The target is a plasmid stabilization protein from the Telluria group, or possibly one domain of it: MRYKVRLADTARADIAELVAYVRQSFGEQAAHTTFKQLQAKFKLLHANPDLGAPLPQLQMLMVTQYRSYVIAPHTRFIYEIEENEKTIFMHLVYGARQDFESVCFSRLARAK

The starting binder is an antibody Fv: VH: QVQLQESGPGLVAPSQSLSITCTVSGFSLRDNGVNWVRQPPGKGLEWLGMIYLNGLIYYNSALKSRLSISKDNSKSQVFLKMNSLHTDDTARYYCARLRDEDSVYWGQGTTLTVSS VL: DIVLTQSPASLSASVGETVTITCRASGNIDDFLAWYQQKQGKSPQLLVYYADDLKDGVPSRFSGSGSGTQYSLKINSLQPDDFGSYYCQHQDILGITFGGGTKLEIK

Backbone model:
């Protein structure tokens, strides 16, 4: 059974920023390639919602519903699975140049 | 009760500039992006551009040199400006919240006629 | 930029018939393809997203299919309310493109 993948608007904006950075730094072809690679990673989650692993930093705080899915070197999707609706909710995209714990806590705490 | 409503000048002379305002309700521009789409009479839909919740803007590449999108989050308004108007710019102009899946909302559109 | 080529541009059919509209992309769009219906004087309405997922409330006689660069919308057992224009749409993070449209008219 295939899960639907929904992105929070903050996750959409994170991806747009990443692609804009690649375009500005490496040109339009590199940005297009980056975006296609991200799309391919989304497609894998449709059939395999458990590909991401639990977040150890949040598990230590007894927060166990979130998963991390590596989509490129130093880039991760943070998501949760809603089993009743067969839906994956993408909350944010974390990059290597960000403080992982700070971004995780501020955005996930706001999402509740 | 998500709602978007376009407001524009209706009639504009060639070579002048257009400004259209999209006023939104039922959602926040701090949390949602907005797209602009136009439709010439009897013709198909043409995407013009979008502004993301974080202010990042993407334009239709063919029209980019004449377009400007901006917003005011506190007024719940998104703005489309188009310079150097031609008669070919005559169309109905829509703003829309377009997401993947079933979260799609369109305004009613406003007609722009470019005529001398 | 992705270009969507939609065919046919117009189509005449009778109530009860089955019709198929096609959409070809200039490059692989990985099922990020939607179908919209637009009735005269109205804003577009979403029918199908992600190539084959039916929007809640859309009758099951509508179905989407395809992959890669070739996609189709099929309407079984046409009803009077199904006449109007249909558009395919590709959406990615960088922007949106629409097909040229198909006008479905009563024969």
């Amino acid at each position: 059974m295939r899960y639907k993948v929904r992105l929070a608007d903050t996750a959409r904006a994170d991806i747009a920023e990443l692609v804009a950075y690649v375009r500005q730094s490496f040109g339009e072809q590199a940005a297009h390639t980056t975006f296609k690679q991200l799309q391919a990673k989304f497609k894998l989650l449709h059939a395999n919602p458990d590909l991401g692993a639990p977040l150890p930093q949040l598990q230590m705080l007894m927060v166990t519903q979130y998963r991390s899915y590596v989509i490129a070197p130093h880039t991760r999707f943070i998501y949760e699975i809603e089993e009743n609706e067969k839906t994956i909710f993408m909350h944010l995209v974390y990059g290597a140049r960000q403080d992982f714990e700070s971004v995780c806590f501020s955005r996930l705490a706001r999402a509740k | 009760q998500v709602q978007l409503q376009e407001s524009g000048p209706g009639l504009v002379a060639p070579s002048q500039s257009l400004s259209i305002t999209c006023t939104v309700s039922g959602f926040s521009l701090r949390d949602n992006g907005v797209n602009w789409v136009r439709q010439p009479p009897g013709k198909g839909l043409e995407w013009l551009g979008m502004i993301y919740l974080n202010g990042l803007i993407y334009y239709n590449s063919a029209l980019k040199s004449r377009l400007s999108i901006s917003k005011d989050n506190s007024k719940s308004q998104v703005f489309l400006k188009m310079n150097s108007l031609h008669t070919d710019d005559t169309a109905r102009y829509y703003c829309a919240r377009l997401r993947d899946e079933d979260s799609v909302y369109w305004g009613q559109g406003t007609t722009l006629t470019v005529s001398s | 930029d992705i270009v969507l080529t939609q065919s046919p541009a117009s189509l005449s059919a009778s109530v009860g018939e089955t019709v198929t509209i096609t959409c070809r992309a200039s490059g692989n769009i990985d099922d990020f393809l939607a179908w919209y219906q637009q009735k005269q004087g109205k804003s577009p309405q979403l029918l199908v997203y992600y190539a084959d997922d039916l929007k809640d409330g859309v009758p099951s006689r509508f179905s989407g299919s395809g992959s890669g660069t070739q996609y189709s919308l099929k309407i079984n057992s046409l009803q009077p309310d199904d006449f109007g224009s249909y558009y395919c749409q590709h959406q990615d993070i960088l922007g949106i493109t629409f097909g040229g449209g198909t006008k479905l008219e009563i024969k």

Binder residues are marked HC (heavy chain) or LC (light chain) and numbered sequentially along each chain, not by an antibody scheme. Every structure and effect described here is computed rather than measured.

The site is mostly helical. Target residues D9 to A20 present charged side chains among alanines and larger nonpolar groups, with F35 nearby and a strand running from K4 to L7. At the start, HC Y52, L53, L56 and Y58 lie along the helix, while LC I93 and L94 cover target I15, A16, V19 and F35. HC R99, D100 and E101 form salt bridges with target D9, R12 and R6, respectively. Each variant is compared with the baseline, the best design so far.

Predicted binding by the HC L53H variant, altered in CDR-H2, trails that of the baseline. The leucine rests against target D9, T10 and A13, whereas with histidine the binder cannot be placed reliably. A rigid, polar ring may suit this surface less well than an aliphatic chain, and leucine stays.

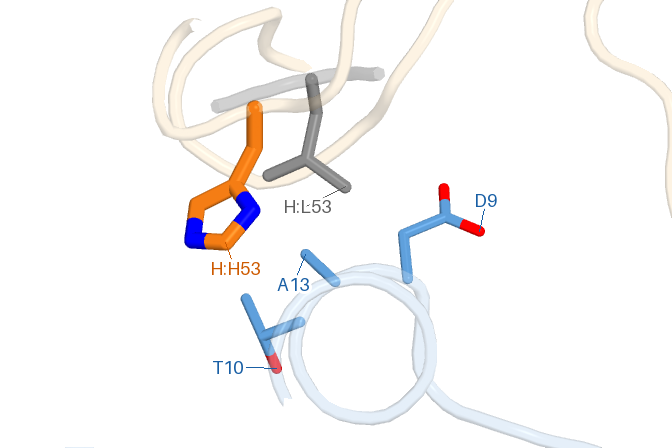
HC L53H beside target D9, T10 and A13, with the old side chain in gray, the new one in orange and target residues in blue. These views use one predicted model apiece and draw its polar contacts as dashes; a bond that most other predictions lack is treated as absent in the text.

For the LC I93K variant, in CDR-L3, the expected strength of binding shrinks. Isoleucine contacts target I15, A16 and F35, and lysine leaves the binding mode uncertain. The likely cost is bringing a charge into a nonpolar patch, so the baseline keeps its isoleucine.

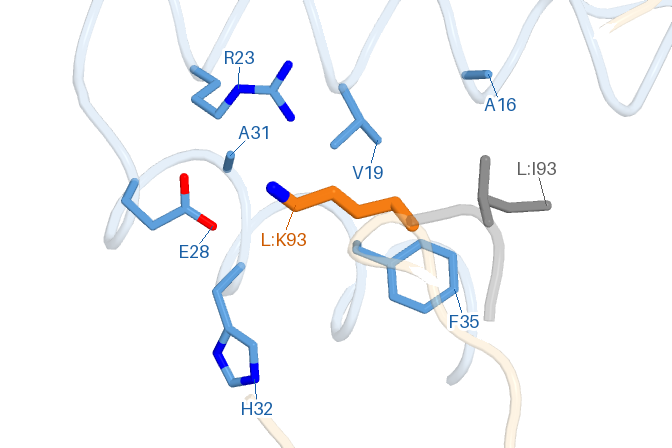
LC I93K, overlaid on the earlier design's pose, with target A16, V19, R23, E28, A31, H32 and F35.

In silico, the affinity of the LC Q91L variant, also in CDR-L3, improves greatly over the baseline. Glutamine makes no lasting contact, but leucine lies against target R12. Arginine has a hydrocarbon stem beneath its charge, which plausibly welcomes a nonpolar neighbor. Elsewhere, LC D30 reaches target K43 and LC Y49 reaches target R6. This variant becomes the baseline.

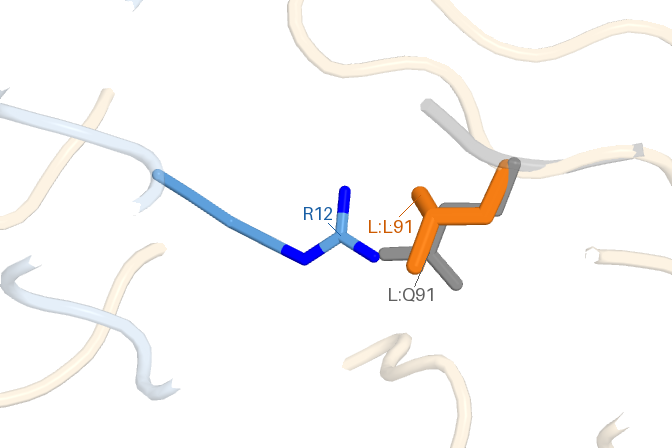
LC Q91L with target R12, the earlier binder overlaid on the variant's pose.

HC N32Q, in CDR-H1, is predicted to weaken binding sharply. The asparagine only grazes target D9, yet lengthening it by a methylene leaves no dependable placement for the binder. So marginal a contact does not explain so large a loss. The substitution is dropped.

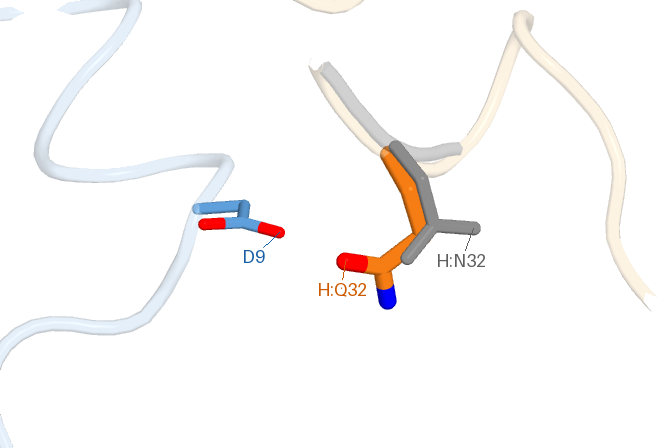
HC N32Q near target D9.

The HC E101D substitution, in CDR-H3, severely compromises modelled affinity. In this baseline the glutamate no longer holds a stable target contact, and aspartate gains none. The losses appear elsewhere: HC L53 leaves target D9, and HC Y58 and LC I93 lose their packing against target A16. This suggests an indirect shift in how the loops sit. The baseline is unchanged.

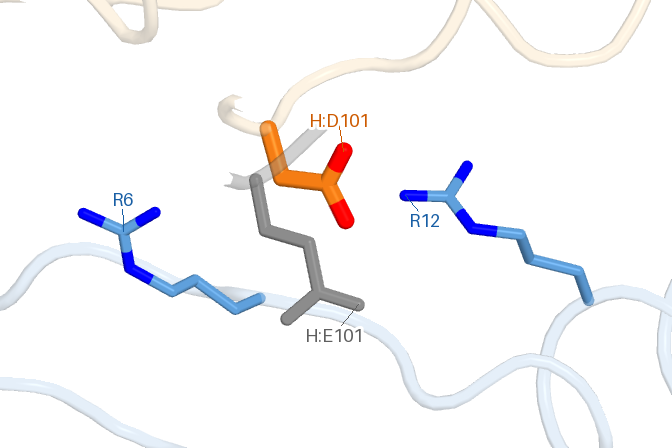
HC E101D with target R6 and R12.

Our model suggests that combining HC E101D, LC L54R in CDR-L2 and the reversion LC L91Q hinders recognition of the target. HC D101 now touches target R6, and HC D31 pairs with target R110. However, LC Q91 only brushes target R12, LC D30 loses target K43, and LC Y50 loses its packing on target V5. LC position 54 has no persistent contact in either form. Giving up the useful LC L91 probably contributes, but the effects cannot be separated, and the set is discarded.

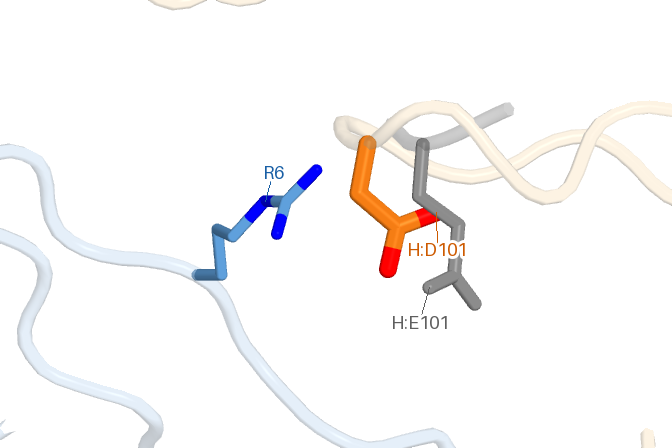
HC E101D, as part of the combined variant, with target R6.

Predicted binding by the variant carrying HC G33N, L56H and E101D surpasses that of the baseline. In CDR-H1, where glycine had no regular partner, HC N33 packs against target D9 and makes backbone hydrogen bonds with it. In CDR-H2, HC H56 touches only target E17, where leucine also covered A16 and A20. HC D101 forms a salt bridge with target R6.

Around these substitutions, HC N54 gains a hydrogen bond to the backbone of target A13 and HC D100 settles against target R6, while HC Y58 releases target A16 and LC Y49 releases target R6. The new polar contacts may outweigh the lost packing, although no single substitution can take the credit. Notice that HC E101D, harmful alone, is acceptable in this company. All three are carried forward.

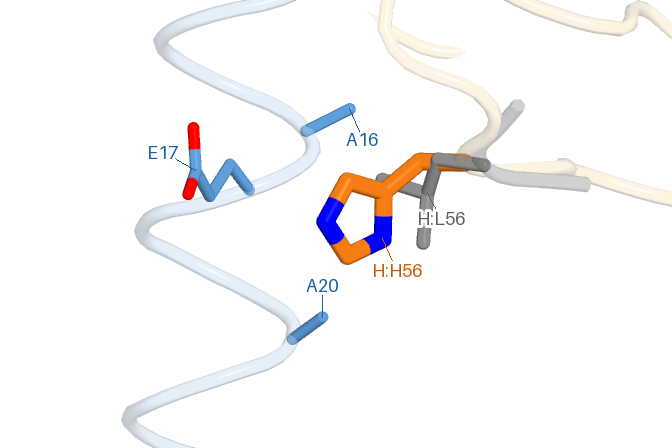
HC L56H with target A16, E17 and A20.

For the variant with HC D100V, LC Y50Q and LC I93Y, computed binding strength shrinks greatly. Valine in CDR-H3 still touches target R6 and L7, but cannot reproduce the aspartate's salt bridges to R6 and R12 or its hydrogen bond to the L7 backbone. In CDR-L2, LC Q50 keeps target K4 and the hydrogen bond to the V5 backbone, but loses the ring's packing on V5 and R6. LC Y93 retains target L7, I15, F35 and F42 and adds Q39, and HC M50 reaches target R12. The missing charge is a plausible cause, though it is not isolated here. None of these is kept.

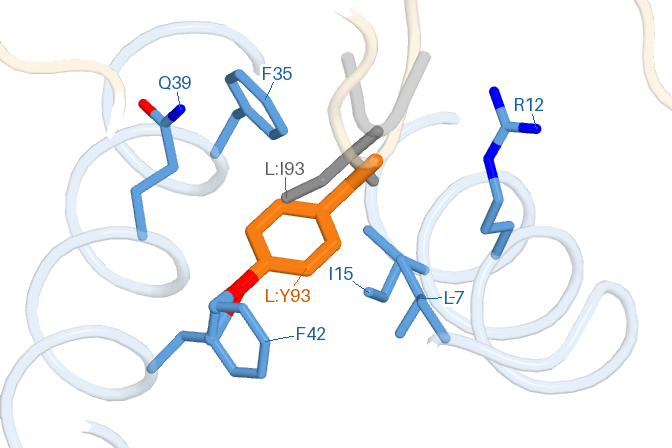
LC I93Y among target L7, R12, I15, F35, Q39 and F42.

In silico, the HC H56D variant's affinity declines steeply relative to the baseline. Histidine lies against target E17, and with aspartate no convincing arrangement of the complex emerges. Repulsion between neighboring carboxylates is a reasonable inference. Histidine remains.

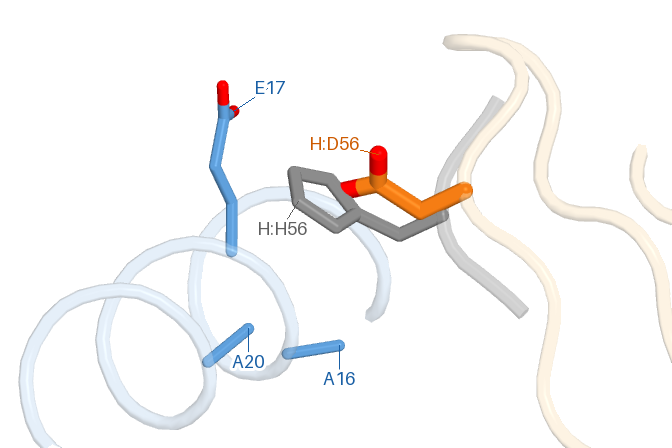
HC H56D with target A16, E17 and A20.

Together, HC L53K, LC Y50P and LC D52N weaken predicted binding by a wide margin. HC K53 hydrogen bonds to target T10 and still touches A13, but no longer covers D9. LC P50 retains only target K4, and LC N52, also in CDR-L2, trades a salt bridge with K4 for a hydrogen bond. Despite some new contacts elsewhere, the salt bridges from HC R99 to target D9 and from HC D100 to target R6 disappear. The damage seems spread over helix and strand, and the set is rejected.

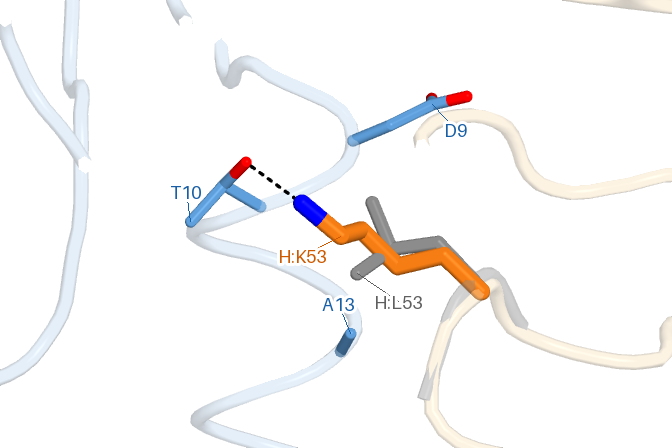
HC L53K with target D9, T10 and A13.

The HC N33K substitution strongly compromises expected affinity. Lysine replaces the asparagine's hydrogen bonds to target D9 with a salt bridge, but also brings its positive charge close to target R12. Although HC Y58 regains target A16, HC D100 loses its hold on target R6 and L7. A new salt bridge apparently cannot pay for disturbing the surrounding network, so asparagine stays.

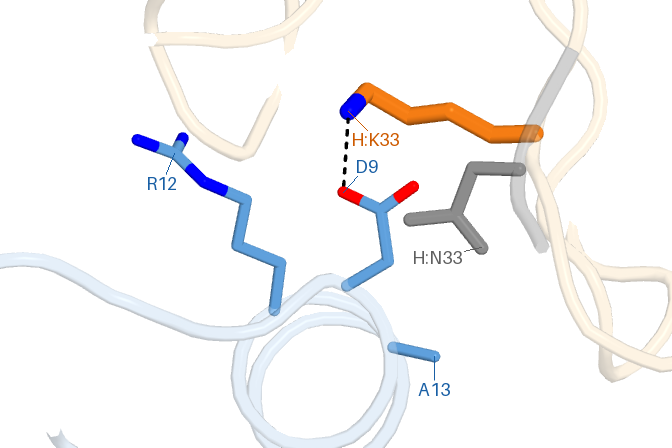
HC N33K with target D9, R12 and A13.

Our model suggests that HC Y58S, in CDR-H2, enhances recognition of the target. Neither the baseline's tyrosine nor the serine engages the target consistently. The gain appears on the other chain, where LC D30 forms salt bridges with target R2 and K43. Removing an idle ring may let the Fv settle differently, but local contacts offer no explanation. Serine joins the baseline.

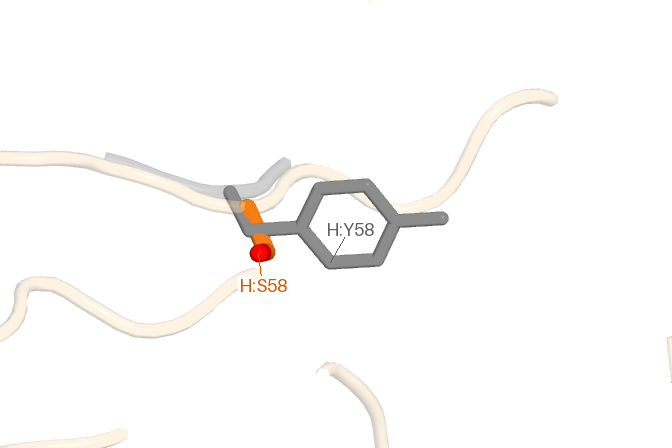
HC Y58S, with no target residue close enough to be drawn.

Modelled binding by the LC Y50L variant resembles that of the baseline. Here tyrosine lies over target K4 and V5 and hydrogen bonds to the V5 backbone. Leucine instead contacts target K4 and R6, with a backbone hydrogen bond to K4. One way of holding the strand seems about as good as the other, and tyrosine is retained.

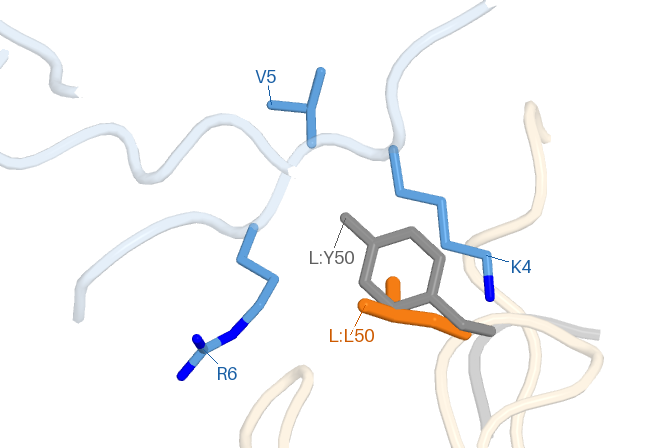
LC Y50L with target K4, V5 and R6.

For the LC F32I variant, in CDR-L1, the predicted strength of binding grows. Phenylalanine presses against target V5 and L7, whereas isoleucine only skims V5. The contacts alone do not account for the improvement, though a smaller side chain might ease crowding beside the strand. This variant becomes the baseline.

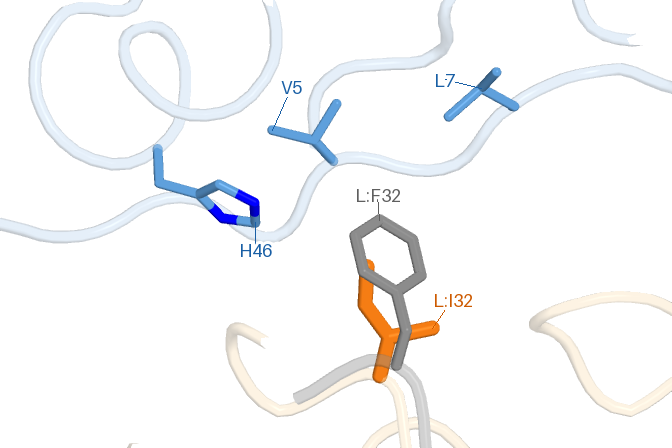
LC F32I with target V5, L7 and H46.

In silico, the affinity of the LC L94M variant, in CDR-L3, is on par with the baseline. Both side chains cover target I15, A16, V19 and F35, suggesting that this patch accepts either shape of medium-sized nonpolar residue. Leucine stays.

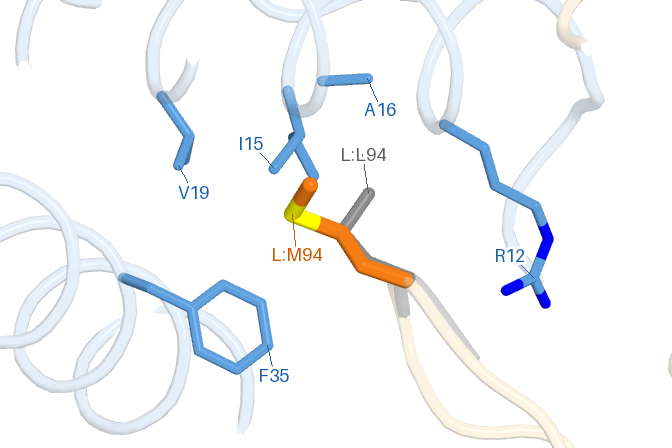
LC L94M with target R12, I15, A16, V19 and F35.

HC D100T weakens computed binding. Aspartate bridges target R6 and R12 and hydrogen bonds to the L7 backbone, while threonine makes only glancing contact with R6 and L7. LC Y50 also loses its packing on target V5. As a single substitution, this supports more directly the idea that the arginines favor a negative partner here. Aspartate is kept.

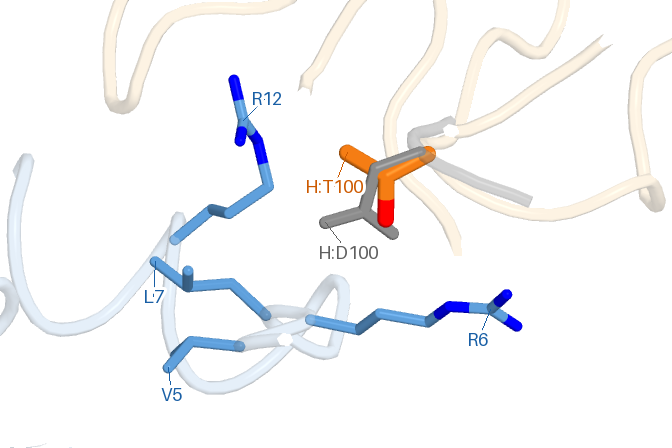
HC D100T with target V5, R6, L7 and R12.

The best design overall carries HC G33N, L56H, Y58S and E101D with LC F32I and Q91L. It is predicted to bind far better than the starting Fv, and its interface is modelled with confidence.

Its sequence is: VH: QVQLQESGPGLVAPSQSLSITCTVSGFSLRDNNVNWVRQPPGKGLEWLGMIYLNGHISYNSALKSRLSISKDNSKSQVFLKMNSLHTDDTARYYCARLRDDDSVYWGQGTTLTVSS VL: DIVLTQSPASLSASVGETVTITCRASGNIDDILAWYQQKQGKSPQLLVYYADDLKDGVPSRFSGSGSGTQYSLKINSLQPDDFGSYYCQHLDILGITFGGGTKLEIK

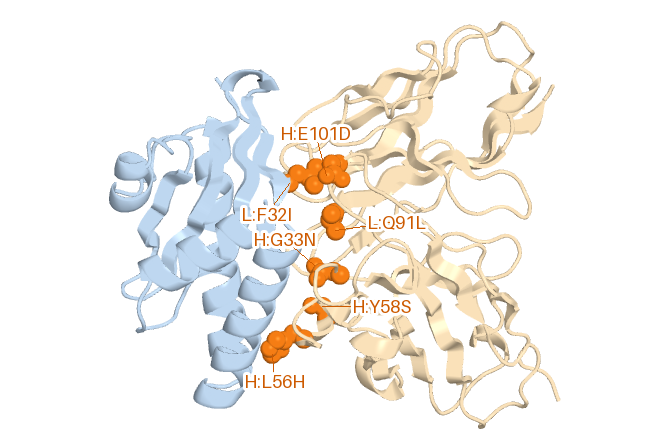
The whole final complex, with the target in pale blue, the binder in pale orange and side chains that differ from the start as orange spheres.

For this target, the predictions favor acidic side chains facing its basic residues: HC D100 between target R6 and R12, LC D30 at target R2 and K43, and LC D52 and D53 at target K4. They favor aliphatic packing from HC L53 on the helix, LC L91 against target R12, and LC I93 and L94 on the patch around target I15 and F35. Methionine also serves at LC 94, and either tyrosine or leucine covers the strand from LC 50. Target D9 is held by HC R99 and the neutral HC N33, the latter favored as a set with HC H56 and D101. Smaller side chains are preferred at HC 58 and LC 32, even without added direct contact.

The predictions argue against lysine at LC 93 or HC 33, an acid facing target E17, histidine at HC 53, glutamine at HC 32, and removal of the charge at HC 100. They favor a charged residue only where it suits the whole neighborhood, beyond its nearest partner.